Substitutions in a minibinder against a TetR/AcrR family protein

The target was the TetR/AcrR family transcriptional regulator C-terminal domain-containing protein from Paraburkholderia sprentiae.

Target sequence: MTVFIRAVRSRPGSRRSLIPIQDRVLRAGGDGVRAPLSQQGVARIIAPDYLRLYRAIVAEAERLPEPGQVFYENGAKVVRAFAAKILRKRFDESTAALRAATFVQLVLGDAYLELSIGYTVPDVEARFALQIDEAVTAALR

Starting binder sequence: MATKEERKEQYRLLLKFGDEFNPEGVEEEEARLQRMVENDEDFDEEEREYWREVRRERRRRRRERERE

Predicted complex (target, then binder):
């Protein structure tokens, strides 16, 4: 990931998948905080206990929405706010907010859907690396 | 449909992941979860007191880290 970020910054017109969003989110997140925007964040959200929580939240959201609200407000909402702050360096506020929300969803992609409903995802790390790469490219378009 | 025991585990996991993804918001999250426990009709007073003890212990640990 770091190699990709460096390449985009030093080689105009090369790879658009390399942006400093992941690197800046890691720095801005402080000690022990890992957003799902990085491979370390992906490792946390694909762990069995996180997936079990996510599935339970989805299954009961209509009847018992409060756990999902807590989950979102202390997870994806925070990650999205960090991404928007980073994107404000290149885009106006409304564009940065929209692209940050889209970026978080693209990082999860089909691989996370497959995991959440019980599919086995071969080479899961590689799948998420490709999804992150595309998400970065789209966010900087 | 989540049982009471499953909801207890969910609340524990919500705290765990809140610590990891939103450490600056942990006290607000704890307050929210305490209200959820107090409003849960399946929880008795012993279970509500356990949750209060969890909050007290977490506050103590945060104070210790601040002194380091």

All structures were computed, and each effect came from comparing predictions rather than measurements.

With Leu14→Phe, the binder's predicted association with the target deteriorated sharply. In the starting design, Leu14 on the first helix nestled among the target's Leu53, Pro67, Val70 and Phe71, whereas the variant could not be placed reliably. Phenylalanine is also hydrophobic, so the likely difficulty was fitting a larger, rigid ring into this patch. The starting design remained the current lead.

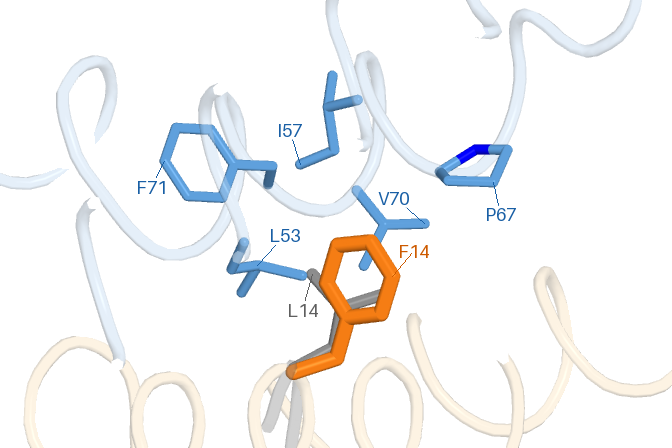
Leu14→Phe beside target Leu53, Ile57, Pro67, Val70 and Phe71, with the old side chain gray, the new one orange and target residues blue. Each close-up shows one of several predicted models, with close polar atoms joined by dashes; the text follows the consensus of the predictions, so the two can differ.

Met1→Leu with Leu13→Gln amounted to a neutral change in predicted binding. At the binder's N-terminus, Leu1 kept methionine's contact with target Arg63 and added a backbone hydrogen bond to target Glu60. On the first helix, Gln13 still touched target Leu53 but no longer Asp49, and binder Gln10 lost target Ala56. These small changes may have offset one another, and neither substitution was kept.

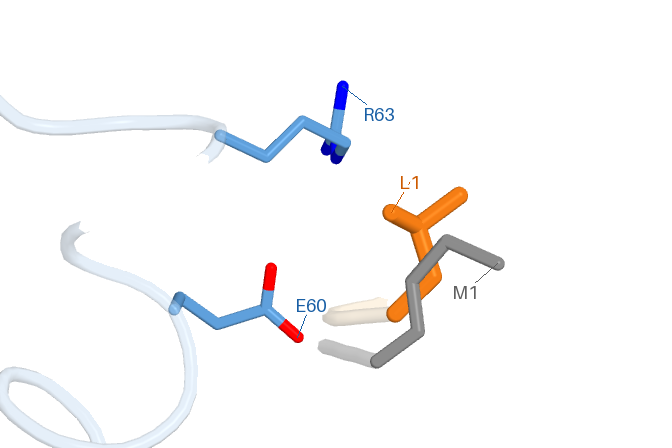
Met1→Leu with target Glu60 and Arg63.

Modelling indicated that Ala2→Ser strengthened the interface. Alanine, in the binder's N-terminal loop, had held target Glu60 through a backbone hydrogen bond alone. Serine preserved that bond and added one from its side chain. A hydroxyl is a good partner for a carboxylate, which probably explained the gain, even though binder Leu33 eased away from target Val70. This variant became the current lead.

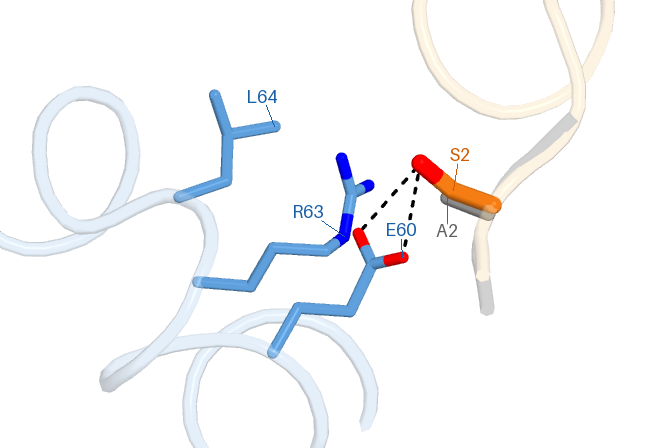
Ala2→Ser with target Glu60, Arg63 and Leu64.

Gln10→His, compared with the current lead, produced roughly equivalent predicted binding. Glutamine on the first helix lay against target Leu53, and the histidine ring reached Ala56 as well. Binder Phe17 and Phe21 also picked up target Arg44, and binder Leu33 regained target Val70. The extra contacts brought no evident benefit, and histidine was not retained.

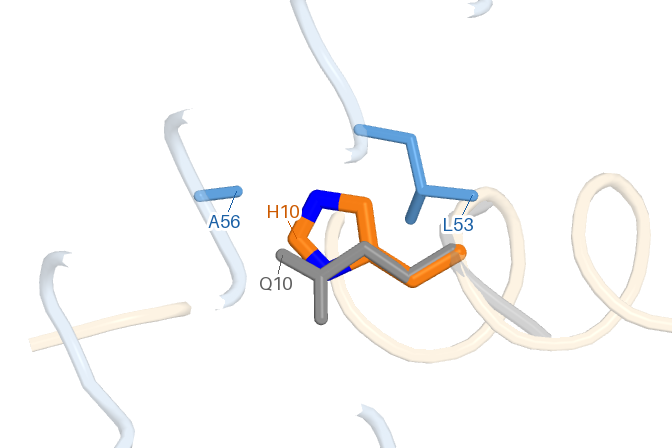
Gln10→His with target Leu53 and Ala56.

The next variant combined Gln10→Leu and Leu33→Ala. Predicted binding was greatly diminished, and no dependable arrangement of the complex emerged. In the current lead, Gln10 met target Leu53, while Leu33 on the second helix only grazed target Val70. Alanine may have removed support between the binder's helices, or branched leucine may have fitted poorly at position 10, but the effects could not be separated. Both were dropped.

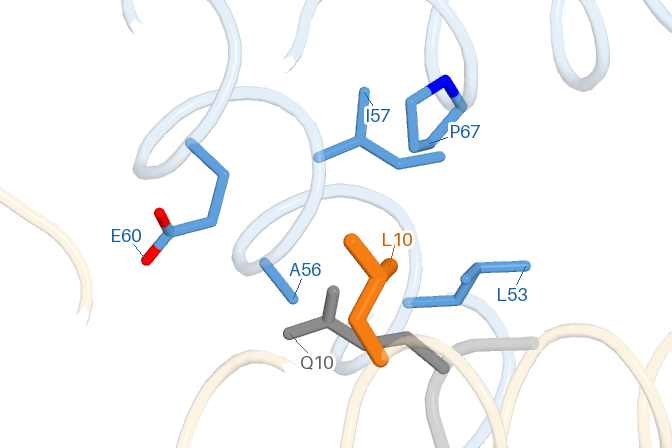
Gln10→Leu with target Leu53, Ala56, Ile57, Glu60 and Pro67.

With Leu14→Arg in place, the binder fell far below the current lead in the predictions. Leucine's contacts with target Leu53, Pro67, Val70 and Phe71 gave way to an uncertain placement. Arginine is long and charged, and this nonpolar patch probably offered neither room for it nor compensation for stripping water from its charge. Leucine stayed.

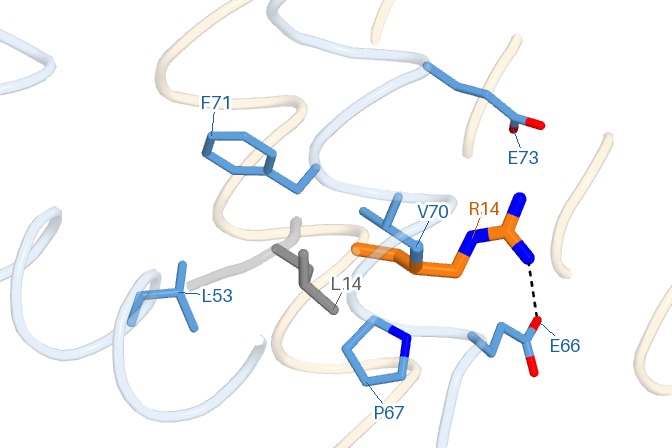
Leu14→Arg with target Leu53, Glu66, Pro67, Val70, Phe71 and Glu73.

With Leu13→Tyr, the modelled association became much worse, leaving no trustworthy bound structure. Leucine had rested on target Asp49 and Leu53. Since glutamine had been tolerated here alongside Met1→Leu, the bulk of the aromatic ring seemed a likelier cause than its polar hydroxyl. The substitution was discarded.

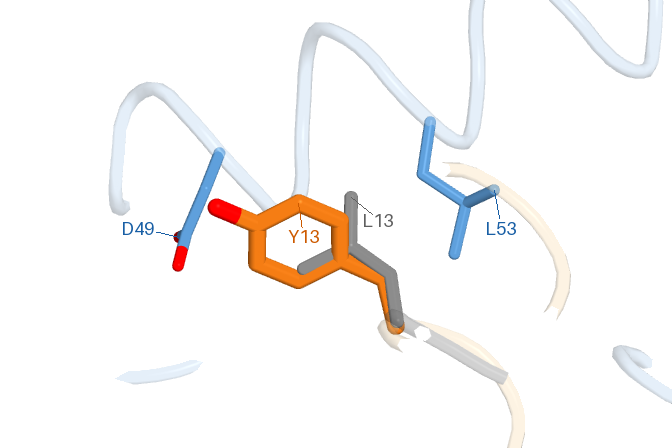
Leu13→Tyr with target Asp49 and Leu53.

Phe17→Asp with Gly18→Ser, both on the first helix, was a large downgrade to predicted binding. Phe17 had covered target Asp49, Tyr50 and Leu53, whereas aspartate formed a salt bridge with target Arg44. Ser18 hydrogen-bonded to target Asn74, which glycine had scarcely reached. The binder shifted: its Glu20 lost a salt bridge to target Arg44, and its Glu29 left target Val70 and came near the like charge of target Glu73. The new polar contacts apparently could not replace the aromatic packing, although serine may have shared the blame. Neither was kept.

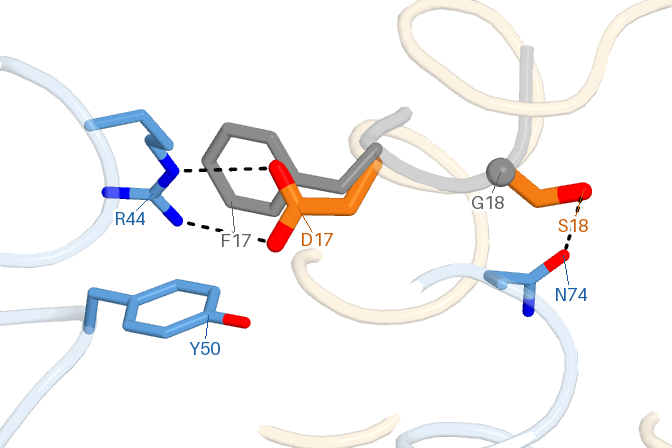
Phe17→Asp and Gly18→Ser with target Arg44, Tyr50 and Asn74, the old binder overlaid on the new pose.

Modelling indicated that Gln10→Met with Glu29→Asp weakened the interface. Met10 traded target Leu53 for Ala56, Ile57 and Pro67. On the second helix, the shorter Asp29 still met target Val70 but hydrogen-bonded to Asn74 instead of lying against it. Binder Phe21 and Leu33 gained contacts, yet binder Arg32 and Met36 both lost target Val70, and Arg32 lost its hydrogen bond to target Gln69. A less well seated second helix may have outweighed the gains, and the current lead stood.

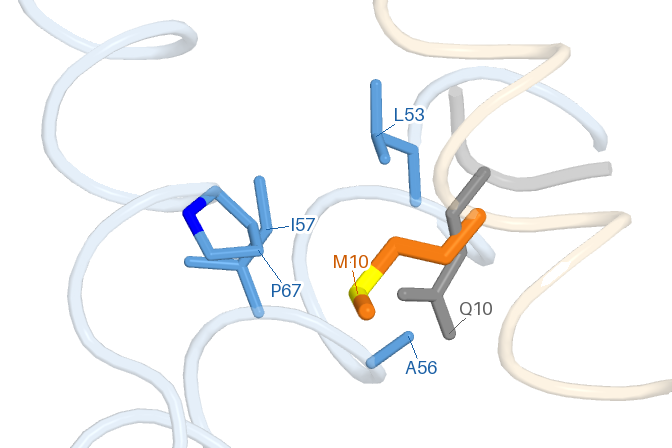
Gln10→Met with target Leu53, Ala56, Ile57 and Pro67.

Asn22→Asp with Glu29→Asp, set against the current lead, produced far looser predicted binding and no credible docking. Asn22, in the loop after the first helix, had hydrogen-bonded to target Asn74 and touched Val78, while binder Glu29 lay on target Val70 and Asn74. Aspartate at 22 removed a hydrogen-bond donor and added negative charge near target Glu73. That was a plausible cause, though the pairing left it unproven. Both were set aside.

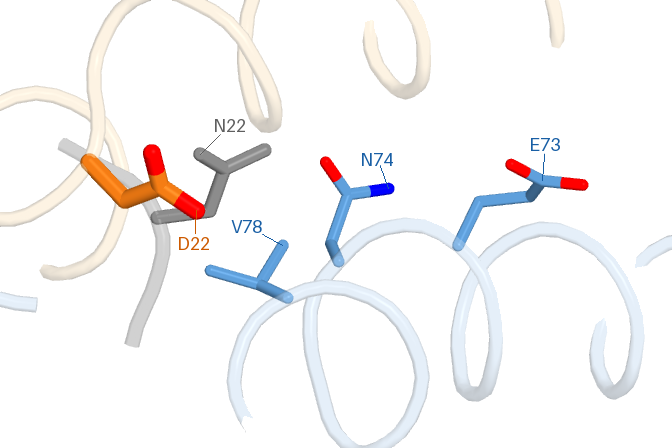
Asn22→Asp with target Glu73, Asn74 and Val78, the variant overlaid on the earlier design's pose.

Asn22→Leu was then examined alone. Predicted binding was severely reduced, and the binder's position became uncertain. Leucine is close to asparagine in size and might have suited target Val78, but its side chain cannot hydrogen-bond to target Asn74. This suggested that the amide itself mattered, and Asn22 stayed.

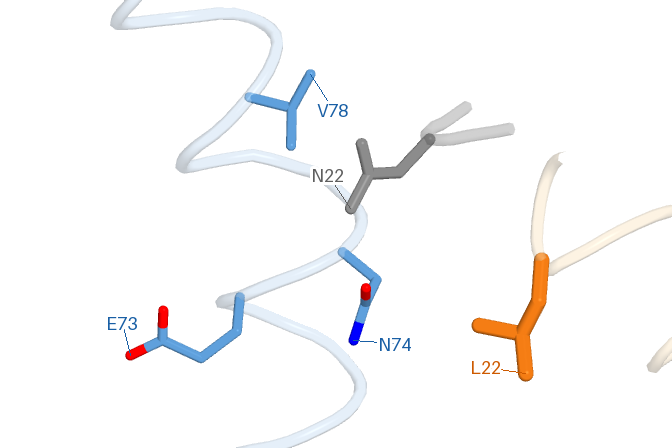
Asn22→Leu with target Glu73, Asn74 and Val78, the variant overlaid on the earlier design's pose.

With Gln10→Asn and Leu14→Trp in place, the binder was predicted to underperform the current lead by a wide margin, with no reliable complex to inspect. Asparagine shortened a side chain that had reached target Leu53, and tryptophan put a double ring where leucine had fitted among target Leu53, Pro67, Val70 and Phe71. Crowding at position 14 would agree with the phenylalanine and arginine results, though Asn10 may have contributed. Neither was carried forward.

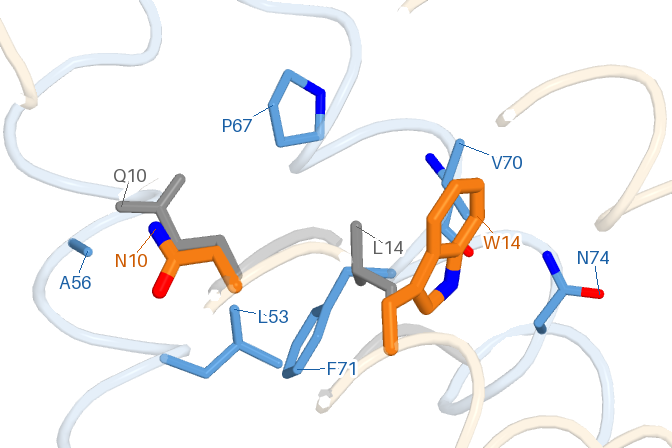
Leu14→Trp and Gln10→Asn with target Leu53, Ala56, Pro67, Val70, Phe71 and Asn74, the variant overlaid on the earlier design's pose.

With Arg7→Val and Met36→Glu, the computed association deteriorated greatly, and no convincing binding mode remained. Valine on the first helix removed a positive charge near target Arg63, which in principle relieves repulsion. However, Met36 on the second helix had leaned on target Glu66, Pro67 and Val70, where glutamate would face another acid and nonpolar side chains. That mismatch seemed the likelier cause, but neither substitution was tested alone, and both were dropped.

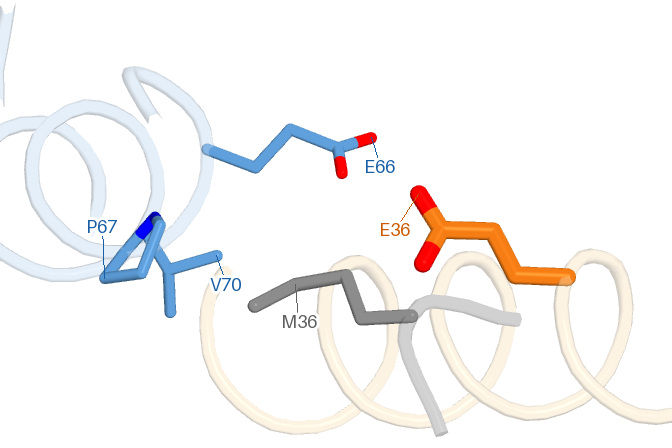
Met36→Glu with target Glu66, Pro67 and Val70, the variant overlaid on the earlier design's pose.

Met1→Glu was essentially neutral for predicted binding. Methionine only brushed target Glu60 and Arg63 in the current lead, whereas glutamate lay along Arg63 and formed a salt bridge with it. An ion pair at a chain end may be too mobile and exposed to add much. Met1 was retained.

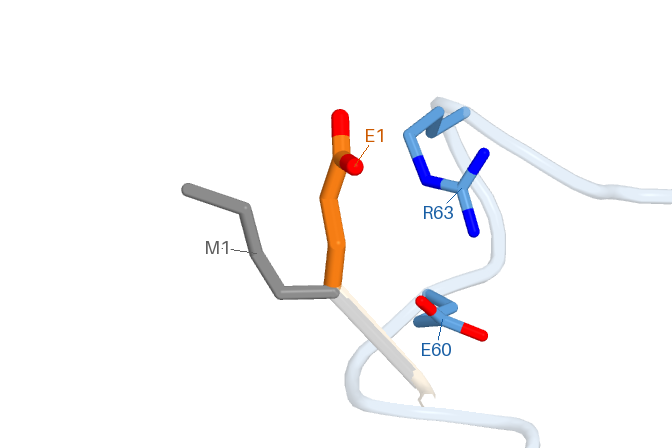
Met1→Glu with target Glu60 and Arg63.

Modelling indicated that Glu29→Gln with Asp42→Phe strengthened the interface. Gln29 kept target Val70 and Asn74 and added Glu73, plausibly because a neutral amide of the same length could approach that acid without repulsion. In a binder loop, Asp42 had made no lasting contact, whereas phenylalanine found a hydrophobic partner in target Leu64. Binder Met1 also settled on target Glu60 and Leu64, and binder Tyr11 on target Pro67. Binder Arg7 no longer sat close to target Arg63, and binder Leu13 lost target Asp49 and Leu53. The credit could not be divided between the substitutions, and both entered the current lead.

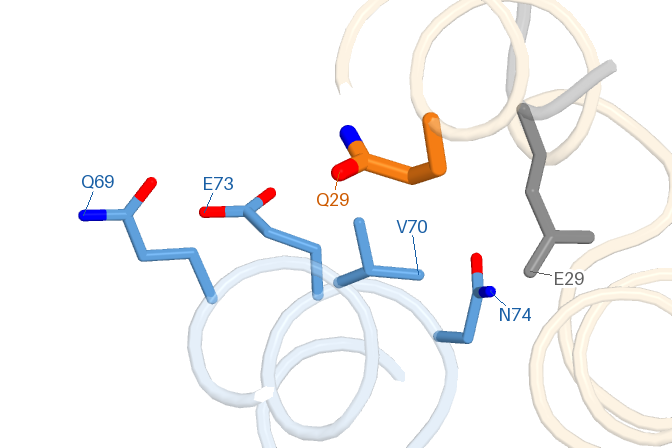
Glu29→Gln with target Gln69, Val70, Glu73 and Asn74.

Asn22→Trp, compared with this new lead, produced much looser predicted binding. Tryptophan still touched target Asn74 and Val78 but lost asparagine's hydrogen bonds to Asn74 and the backbone of target Glu73. Binder Gln29 and Arg32 also lost target Glu73 and Gln69, respectively. Together with the aspartate and leucine variants, this pointed to a need for a small, neutral hydrogen-bonding side chain. Tryptophan was rejected.

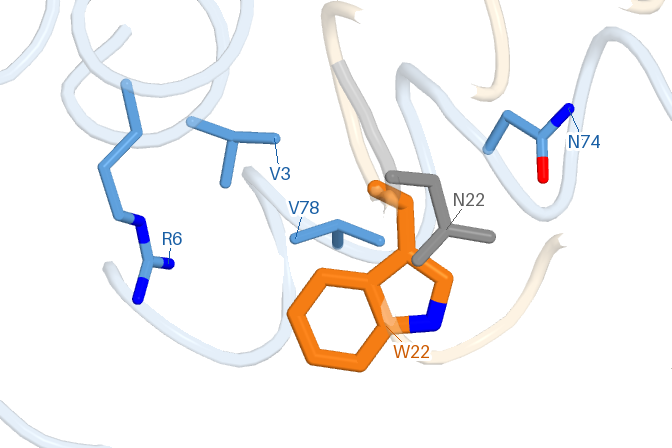
Asn22→Trp with target Val3, Arg6, Asn74 and Val78, the old binder overlaid on the new pose.

The best design overall carried Ala2→Ser, Glu29→Gln and Asp42→Phe. Its interface was modelled with confidence, and its predicted binding was far better than that of the starting design.

Final binder sequence: MSTKEERKEQYRLLLKFGDEFNPEGVEEQEARLQRMVENDEFFDEEEREYWREVRRERRRRRRERERE

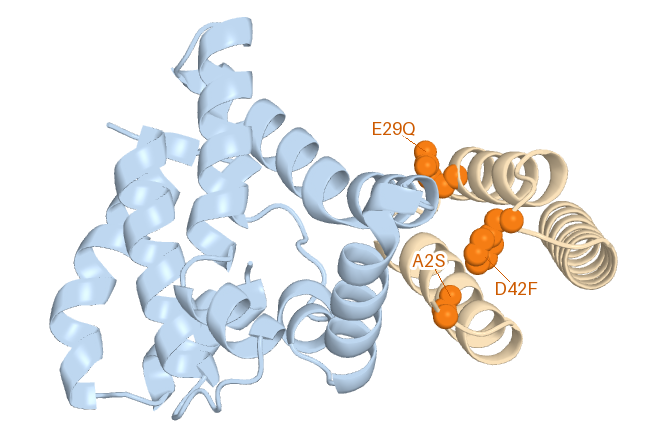
The final complex, with the target pale blue, the binder pale orange and side chains that differ from the start as orange spheres.

The predictions favored a binder that covered the target's Leu53, Pro67, Val70 and Phe71 with leucine at position 14 and hydrogen-bonded to target Glu73 and Asn74 with asparagine at 22. Binder Phe17 and Met36 appeared worth preserving as hydrophobic contacts, although each was changed only in a pair. Gains came from around this center: a small hydrogen-bond donor at binder position 2 for target Glu60 and, jointly, a neutral amide at 29 beside target Glu73 with an aromatic ring at 42 against target Leu64.

Binder position 1 was tolerant, and position 10 accepted histidine, without predicted benefit. The predictions disfavored larger or charged side chains at 14, tyrosine at 13 and every replacement tried at 22, as well as the paired changes that put an acid at 17 or 36 or shortened the side chain at 29 or 33.